An arginine on one of the target's helices, gripped by an aspartate and two tryptophans of the starting antibody Fv, marks this site on a UPF0033 domain-containing protein from Bacteroidales. All structures and binding effects here come from calculation, not experiment.

Target: MTLIDTKGQLCPAPLILAKKGIQEAAQGEEIEILTDNETSFHNLKNYLKELKLTPTITKQENVHILKLYKTDTLVDELNPASFCETPIKPTYVVAIKSEFMGTGDDEIGHLLMEAFLDSLLESDKLPSAILLYNSGVKIALKETVTARSLQELENIGVPIYACGKCLEYYNVKEMIAVGMISNMFSITKLLTEAGHVIYP

Starting Fv: VH: EVQLLESGGGLVQPGGSLRLSCAASGITFKSRTDMYWVRQAPGKGLEWIGSITFSKHALTYYADSAKGRFTISRDNSKNTLYLQMNSLRAEDTAVYYCARSDASRYYGMDLWGQGTLVTVSS VL: DIQMTQSPSSLSASVGDRVTITCQASESVSSSWFAWYQQKPGKAPKLLIYRASSLESGVPSRFSGSGSGTDFTLTISSLQPEDFATYYCQQIWDLKTQTATFGGGTKVEIK

Modelled complex:
Amino acid sequence: MTLIDTKGQLCPAPLILAKKGIQEAAQGEEIEILTDNETSFHNLKNYLKELKLTPTITKQENVHILKLYKTDTLVDELNPASFCETPIKPTYVVAIKSEFMGTGDDEIGHLLMEAFLDSLLESDKLPSAILLYNSGVKIALKETVTARSLQELENIGVPIYACGKCLEYYNVKEMIAVGMISNMFSITKLLTEAGHVIYP
Amino acid sequence: EVQLLESGGGLVQPGGSLRLSCAASGITFKSRTDMYWVRQAPGKGLEWIGSITFSKHALTYYADSAKGRFTISRDNSKNTLYLQMNSLRAEDTAVYYCARSDASRYYGMDLWGQGTLVTVSS
Amino acid sequence: DIQMTQSPSSLSASVGDRVTITCQASESVSSSWFAWYQQKPGKAPKLLIYRASSLESGVPSRFSGSGSGTDFTLTISSLQPEDFATYYCQQIWDLKTQTATFGGGTKVEIK
């Protein structure tokens, strides 16, 4: 059984976690999704319906429990975030334009970026997305220390988007280890719709 | 001086349960400190059992030999790491070590406890 | 899961010898997450090398690590009496599965 615990999470995190858990589950494996939010519960139901998955739904104390079995579903074809029907409260987005935090010496810039990502993991308020473009895509490549920090952020429901054109330019598209490949139209939309944007 | 000390080992029958503790002294569990359980059967090599990550989200990961039977947790107020072992089998007989990785020094288990022996036998 | 194969499983050597231990992963592993350990009988393991080639504090300079991808090597340039031990390689974080794997160990004995 694969357990997907989304309690305490707000859109799009519960849907991101559900996608990941369904992708990782073995064929025919039982999957259990937990949520303590009525909006997330509704969005999860709509997401699963579009994947042609029909959960058995129960409720215990304020937690919705959605049980289902892994089938031959093409999870990669749907963007989980598009199933957020209720307006998301103003949140912030992290836009990473360089593999270095700040401007100056490259060695300290690398160390600062590592520390920044690890500090995000400890934050009470997680970003609604992390966007990587220009040389910033390099922090998601295998062999990088930062790829682990990004993987942990993705594991707790923070979507990570990397500019595909940038990956092609640097000739590293095959080396990406974390995140989803995206385009500038989608990245621009996330930037313009964010309540706040942080450029580290 | 920083030390890790395991406790809770002993003799247990197959199918039984046991809870191991790993107490840290000389430091508190920091952000950026990953913790691990590693075991070694008599005369055999090292086997990673599972990990718990440094963040407040405390993500846990397990070897296939441990999944569904073992649970890692920690109590930061007590500076203590735990391993709950259920449905124990004879092949779980080993010395169990706790270890940490200081993420600021990147990516090795740089501090180990002395180990505690678990014997699963009728 | 990634399998880590150490060679040789044991060896006999004399003080002063150059000793080479190899570790082969079943698939590419990140050098950032690759380490070597020494374990003496009755003792807990001790970290020697992290990030494939970085020497842990207090480890003598006769120890060195090298390699990337699937092939890694621990070298002792001039074996000393205190180096008789079992050596383990490890990948500590697989980005795909978040699991760790030790190699099977290499026992270094006095000839």
């Amino acid at each position: 059984m694969t357990l997907i615990d989304t309690k305490g999470q707000l859109c799009p995190a519960p849907l991101i976690l559900a996608k990941k858990g369904i992708q990782e589950a073995a064929q025919g494996e039982e999957i259990e999704i937990l949520t303590d939010n009525e909006t997330s519960f509704h969005n999860l139901k709509n997401y699963l319906k579009e994947l042609k998955l029909t959960p058995t739904i129960t409720k215990q104390e304020n937690v919705h429990i959605l049980k289902l079995y892994k089938t031959d579903t093409l999870v990669d074809e749907l963007n989980p975030a598009s199933f957020c029907e209720t307006p998301i409260k103003p949140t912030y987005v992290v836009a990473i334009k360089s593999e270095f935090m700040g401007t100056g010496d490259d060695e300290i810039g690398h160390l600062l970026m590592e520390a920044f990502l690890d500090s995000l993991l400890e934050s009470d308020k997680l970003p609604s997305a992390i966007l990587l473009y220009n040389s910033g895509v390099k922090i998601a490549l295998k062999e990088t220390v930062t790829a682990r920090s990004l993987q942990e952020l993705e594991n707790i429901g923070v979507p990570i988007y990397a500019c595909g054109k940038c990956l092609e330019y640097y000739n590293v598209k095959e080396m990406i280890a974390v995140g989803m490949i995206s385009n500038m139209f989608s990245i621009t939309k996330l930037l313009t719709e964010a309540g706040h944007v942080i450029y580290p | 001086e920083v030390q890790l000390l395991e406790s809770g080992g002993g003799l247990v029958q197959p199918g039984g349960s046991l809870r191991l503790s790993c107490a840290a002294s000389g430091i508190t569990f920091k952000s950026r400190t990953d913790m691990y359980w590693v075991r070694q059967a008599p005369g055999k090599g090292l086997e990673w059992i599972g990990s718990i990550t440094f963040s407040k989200h405390a993500l846990t990961y397990y070897a296939d030999s441990a999944k569904g039977r073992f649970t890692i947790s920690r109590d930061n107020s007590k500076n203590t790491l735990y391993l709950q072992m259920n449905s124990l089998r004879a092949e779980d007989t080993a010395v169990y070590y706790c270890a940490r990785s200081d993420a600021s020094r990147y990516y090795g288990m740089d501090l180990w406890g002395q180990g505690t022996l678990v014997t699963v036998s009728s | 899961d990634i399998q880590m194969t150490q060679s040789p499983s044991s060896l006999s050597a004399s003080v002063g010898d150059r000793v080479t231990i190899t570790c082969q992963a079943s698939e590419s592993v990140s050098s950032s997450w690759f380490a070597w350990y020494q374990q003496k009988p009755g003792k807990a393991p001790k970290l020697l090398i992290y990030r494939a080639s970085s020497l842990e504090s207090g480890v003598p300079s006769r120890f060195s690590g090298s390699g990337s991808g699937t092939d890694f090597t621990l070298t002792i340039s001039s074996l000393q009496p205190e180096d008789f031990a079992t050596y383990y390689c490890q990948q500590i974080w697989d980005l795909k599965t978040q699991t760790a794997t030790f190699g099977g160990g290499t026992k270094v004995e006095i000839k």

H: and L: mark the binder's heavy and light chains, each numbered sequentially; unprefixed residues, such as that arginine, Arg148, are the target's. Each mutant is built on and compared with the running best, initially the starting Fv.

## Mutant 1

Problem: H:Arg32 forms a salt bridge with Asp118, H:Ser55 rests against Leu121, and L:Ser32 hydrogen-bonds to the Glu143 backbone. What do H:R32K, H:S55R and L:S32F do?

Solution: The prediction is essentially unchanged, so the running best stands. H:Lys32 keeps the bridge, H:Arg55 pairs with Asp118 and Glu152, and L:Phe32 covers Glu143 to Val145. Lost backbone hydrogen bonds may offset these gains.

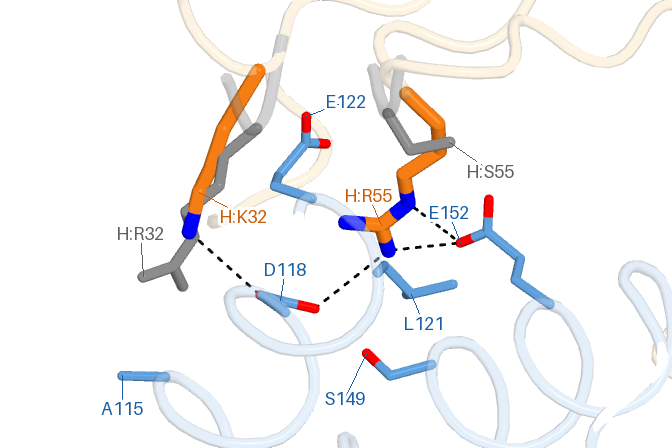
H:S55R and H:R32K near Asp118, Leu121 and Glu152, with old side chains gray, new ones orange and target residues blue. In every panel, a dashed line is a polar contact in that particular model; the text counts only contacts that most of the models share.

## Mutant 2

Problem: H:Asp34, in CDR-H1, pairs with Arg148. How does H:D34N fare?

Solution: It is strongly disfavored by the calculation and dropped. No reliable binding geometry emerges. Asparagine is similar in size but neutral, suggesting that the charge matters.

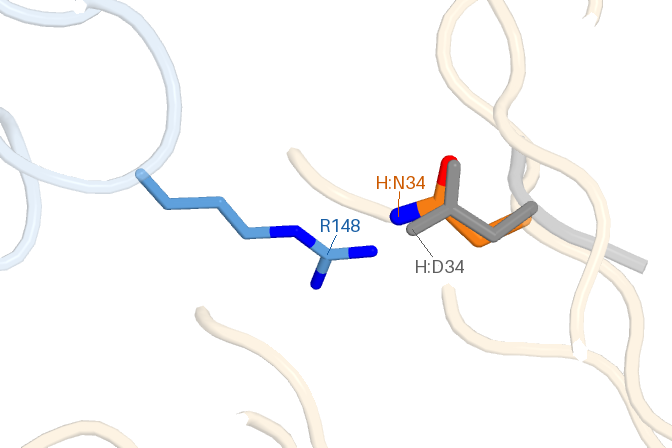
H:D34N beside Arg148.

## Mutant 3

Problem: H:Leu59 contacts Ile156, while L:Leu95 lies against Lys142, Ala147, Arg148 and Ala177. What follows from H:L59I and L:L95I?

Solution: The pair comes out behind in the prediction and is discarded. The complex cannot be modelled confidently. Branching nearer the backbone may spoil the fit at either position.

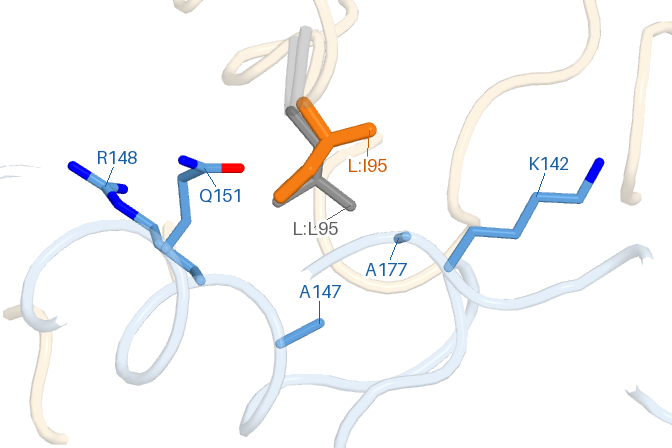
L:L95I among Lys142, Ala147, Arg148 and Ala177.

## Mutant 4

Problem: H:Arg32 bridges to Asp118, and H:Ala103 in CDR-H3 has no stable contact. What about H:R32G with H:A103R?

Solution: This mutant is predicted to bind better and becomes the running best. H:Gly32 loses contact, but H:Arg103 bridges to both Asp118 and Glu152. Reaching two carboxylates may outweigh repulsion from nearby Arg148, though neither substitution is tested alone.

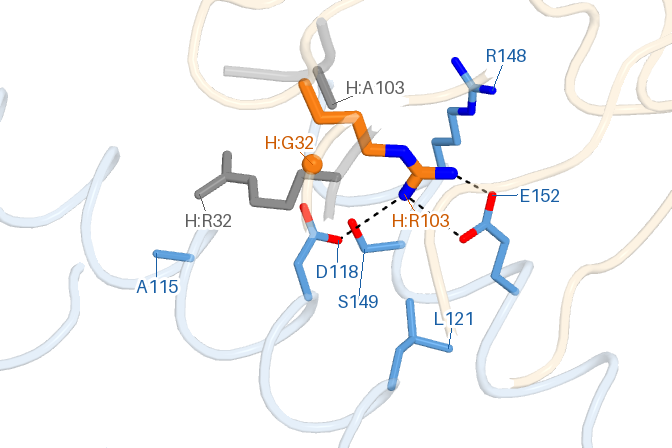
H:A103R and H:R32G near Asp118, Arg148 and Glu152.

## Mutant 5

Problem: H:Tyr36 grazes Arg148, H:Tyr106 has no lasting contact, and L:Lys96 brushes Gln151. Do H:Y36F, H:Y106E and L:K96S matter?

Solution: The calculation finds little difference, and they are not kept. None of the new residues engages the target; there was probably little to lose.

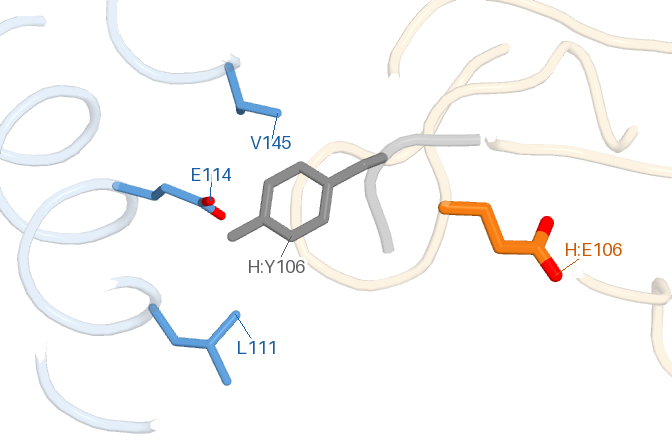
H:Y106E near Leu111, Glu114 and Val145.

## Mutant 6

Problem: L:Leu95, in CDR-L3, now touches Lys142 and Ala147, and its backbone hydrogen-bonds to Gln151. What does L:L95F do?

Solution: It is strongly favored by the calculation and carried forward. Phenylalanine preserves those contacts and adds packing against Arg148, Gln151 and Ala177. The broad ring probably better fills a hollow lined by alanines and the aliphatic stems of polar residues.

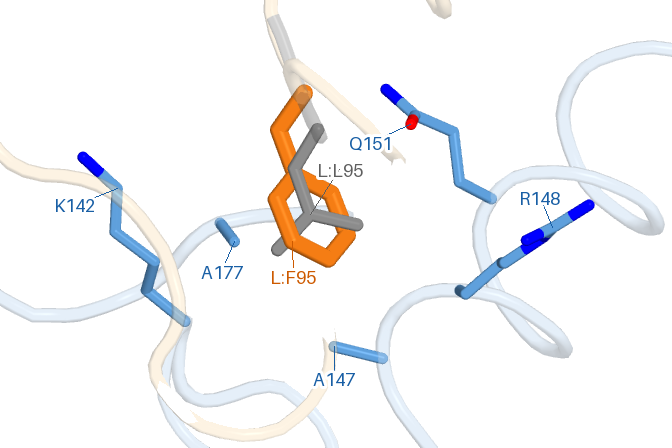
L:L95F among Lys142, Ala147, Arg148, Gln151 and Ala177.

## Mutant 7

Problem: H:Arg103 bridges Asp118 and Glu152, L:Ser54 makes no contact, and L:Ile92 skims Arg148. How do H:R103K, L:S54T and L:I92V compare?

Solution: They come out about level in the prediction and are not adopted. None holds a steady contact, but H:Thr53 and H:Ser55 gain hydrogen bonds to Glu152. These, or lysine's retained charge, may compensate.

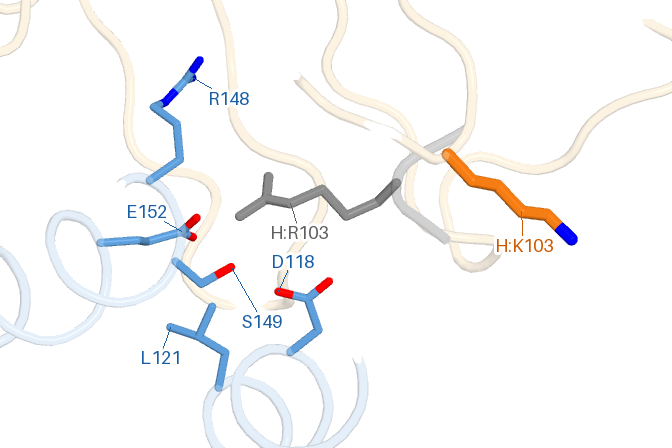
H:R103K near Asp118, Arg148 and Glu152.

## Mutant 8

Problem: H:Ser55 touches Leu121, H:His57 bonds to that residue's backbone and contacts Ile156, and H:Arg103 bridges two acids. What happens with H:S55I, H:H57A and H:R103L?

Solution: The combination is computed to be unfavorable and set aside. H:Ile55 still meets Leu121, but H:Ala57 hardly reaches Ile156 and H:Leu103 disengages. Lost salt bridges and hydrogen bonds are plausible causes.

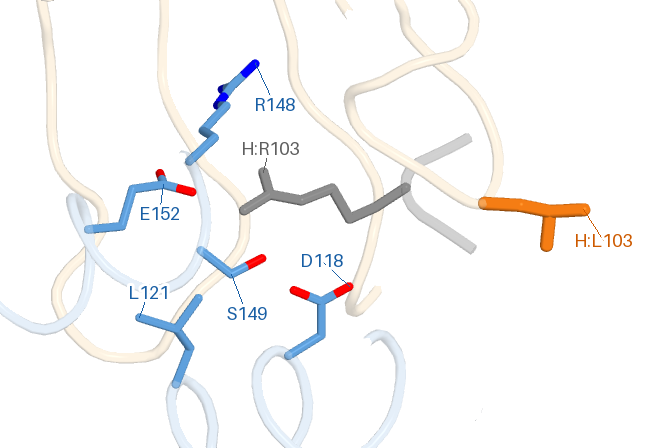
H:R103L near Asp118, Arg148 and Glu152.

## Mutant 9

Problem: H:Ser101, in CDR-H3, has no regular target contact. What is the effect of H:S101G?

Solution: Predicted binding holds steady, and serine stays. Glycine makes no contact either, consistent with a position outside the interface.

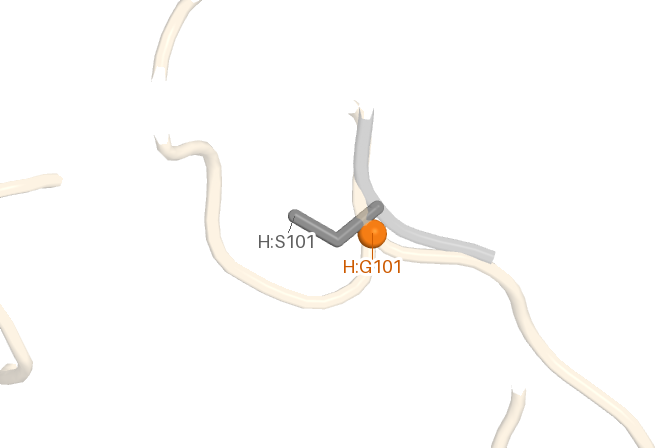
H:S101G, with no target residue close enough to draw.

## Mutant 10

Problem: L:Arg51, in CDR-L2, only just reaches Val145. How does L:R51Y do?

Solution: It is predicted to bind worse and is dropped. Tyrosine is equally marginal, while L:Ser30 and L:Ser31 lose hydrogen bonds to Lys142 and Glu143. The cost may be indirect, through CDR-L1.

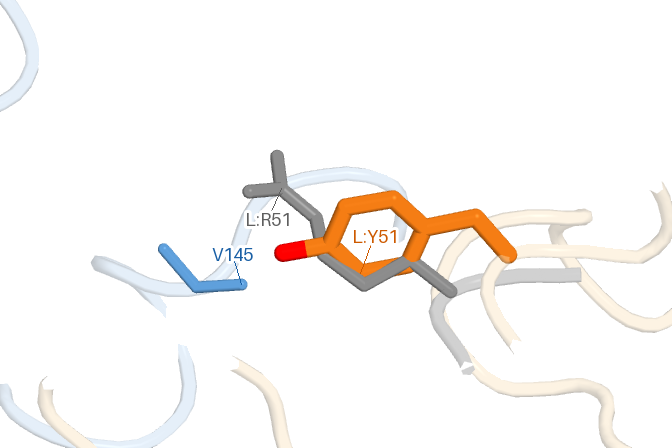
L:R51Y beside Val145.

## Mutant 11

Problem: H:Arg103 pairs with Asp118 and Glu152. What does H:R103Y alone do?

Solution: The calculation disfavors it, so arginine stays. Tyrosine finds no stable contact, although H:Arg105 picks up Asp118. With lysine tolerated in mutant 7, this suggests that positive charge suits this position.

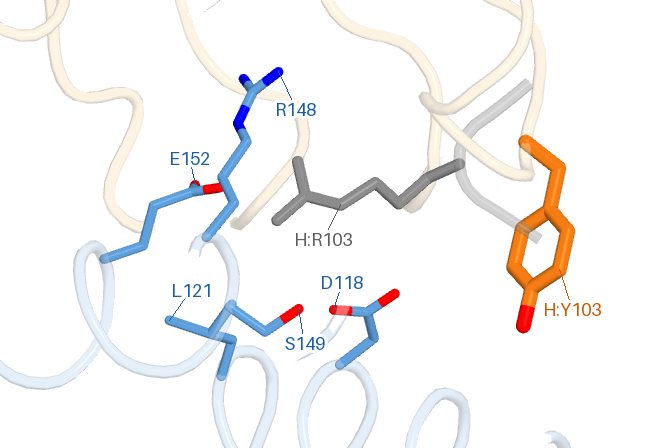
H:R103Y near Asp118, Arg148 and Glu152.

## Mutant 12

Problem: L:Ser54 is clear of the target and L:Ile92 grazes Arg148. How do L:S54T and L:I92V fare without H:R103K?

Solution: They come out behind in the prediction and are left out. Neither new residue engages the target, and L:Ser31 loses its hydrogen bonds to Glu143. Direct contacts do not explain the decline.

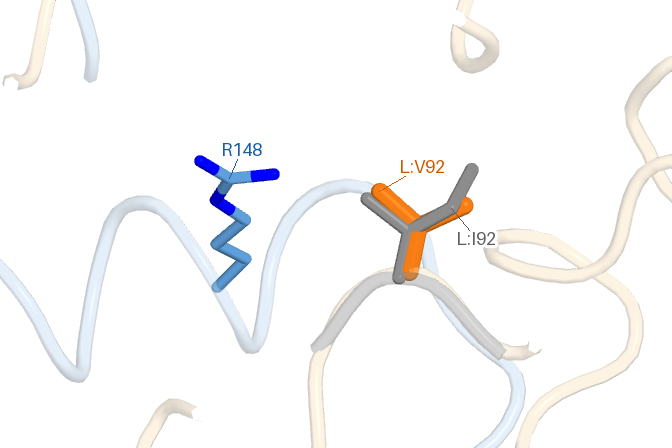
L:I92V near Arg148.

## Mutant 13

Problem: In CDR-L1, L:Val29 brushes Lys142 and Glu143, while L:Ser30 contacts Lys142 and hydrogen-bonds to its backbone. What about L:V29D with L:S30I?

Solution: Binding is predicted to be worse, and neither is retained. L:Asp29 presses against both residues, placing like charges together at Glu143. L:Ile30 lacks serine's hydroxyl and bonds to Glu143 through its backbone instead. Either change could be responsible.

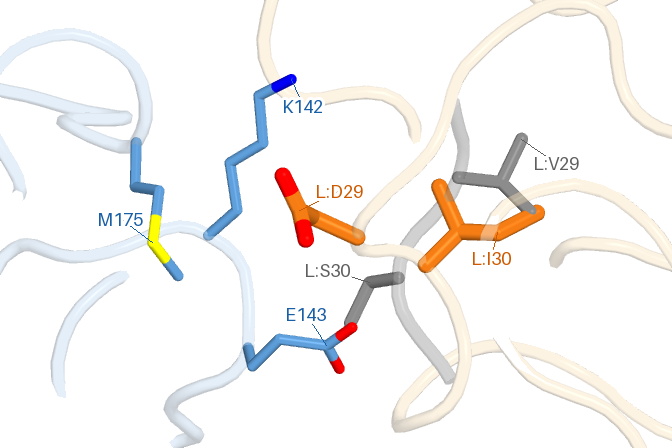
L:V29D and L:S30I near Lys142 and Glu143, with the old binder laid onto the new pose.

## Mutant 14

Problem: H:Ser55 meets Leu121, H:Arg103 bridges two acids, and L:Phe95 occupies the hollow by Ala147. What follows from H:S55K, H:R103N and L:F95L?

Solution: The mutant falls far behind in the prediction and is discarded. H:Lys55 gains a bridge to Glu152, but H:Asn103 merely skims Arg148 and L:Leu95 keeps only Lys142 and Ala147. Mutants 6 and 11 suggest that losing the ring and the arginine both contribute.

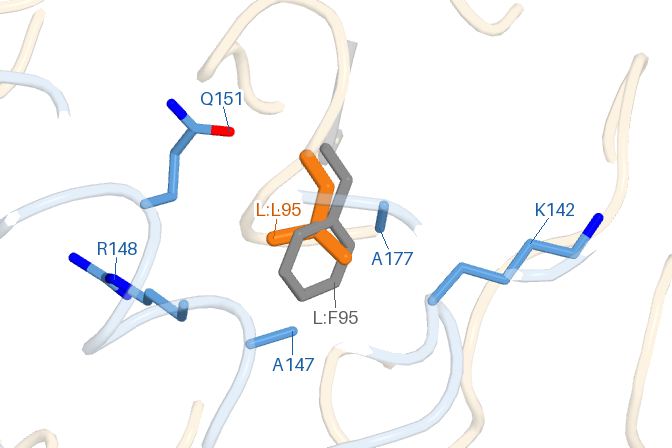
L:F95L among Lys142, Ala147, Arg148 and Ala177, with the old binder laid onto the new pose.

## Mutant 15

Problem: H:Phe54, in CDR-H2, covers Asp118, Leu121 and Glu122; H:Ser31 and H:Gly108 lack steady contacts. What do H:S31P, H:F54G and H:G108A do?

Solution: Together they are computed to be favorable and are kept. H:Pro31 takes over phenylalanine's patch, while H:Gly54 and H:Ala108 make no stable contact. H:Thr53 and H:Ser55 hydrogen-bond to Glu152, which H:Arg103 releases. Compact proline may let the loops settle closer, but individual contributions are unresolved.

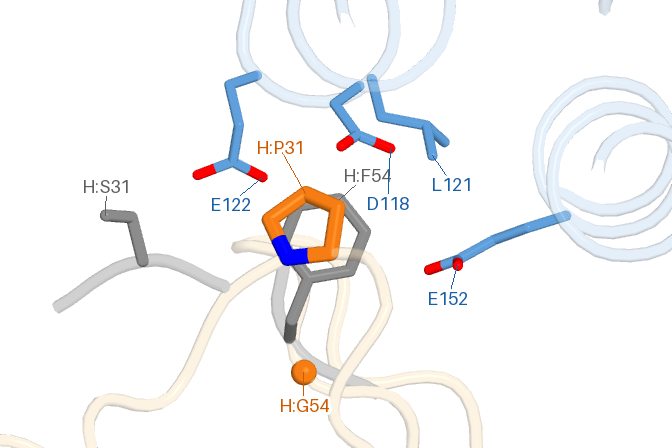
H:F54G and H:S31P near Asp118, Leu121, Glu122 and Glu152.

## What the target wants

Mutant 15 is the overall best, predicted to bind far better than the start, with a confidently modelled interface. It carries H:S31P, H:R32G, H:F54G, H:A103R, H:G108A and L:L95F.

Final Fv: VH: EVQLLESGGGLVQPGGSLRLSCAASGITFKPGTDMYWVRQAPGKGLEWIGSITGSKHALTYYADSAKGRFTISRDNSKNTLYLQMNSLRAEDTAVYYCARSDRSRYYAMDLWGQGTLVTVSS VL: DIQMTQSPSSLSASVGDRVTITCQASESVSSSWFAWYQQKPGKAPKLLIYRASSLESGVPSRFSGSGSGTDFTLTISSLQPEDFATYYCQQIWDFKTQTATFGGGTKVEIK

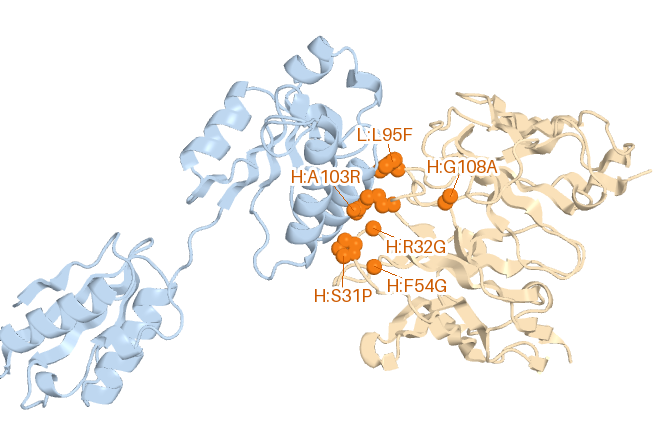
The final complex, with the target pale blue, the binder pale orange and side chains that differ from the start as orange spheres.

The predictions favor an acid at H:34 facing Arg148, phenylalanine at L:95 in the hollow by Ala147 and Ala177, and a positive side chain at H:103 near Asp118. Proline at H:31 suits the Leu121 patch, at least alongside H:Gly54 and H:Ala108.

The modelled interface also rests on residues never varied alone: L:Trp33 and L:Trp93 against Arg148, the hydroxyls of H:Thr53 and H:Ser55 at Glu152, H:Lys56 paired with Asp124, and H:His57 and H:Leu59 against Ile156.

The predictions argue against neutralizing H:34 or H:103, shrinking the side chain at L:95 and, less certainly, placing an acid beside Glu143 or loosening CDR-L1's hydrogen bonds to the target.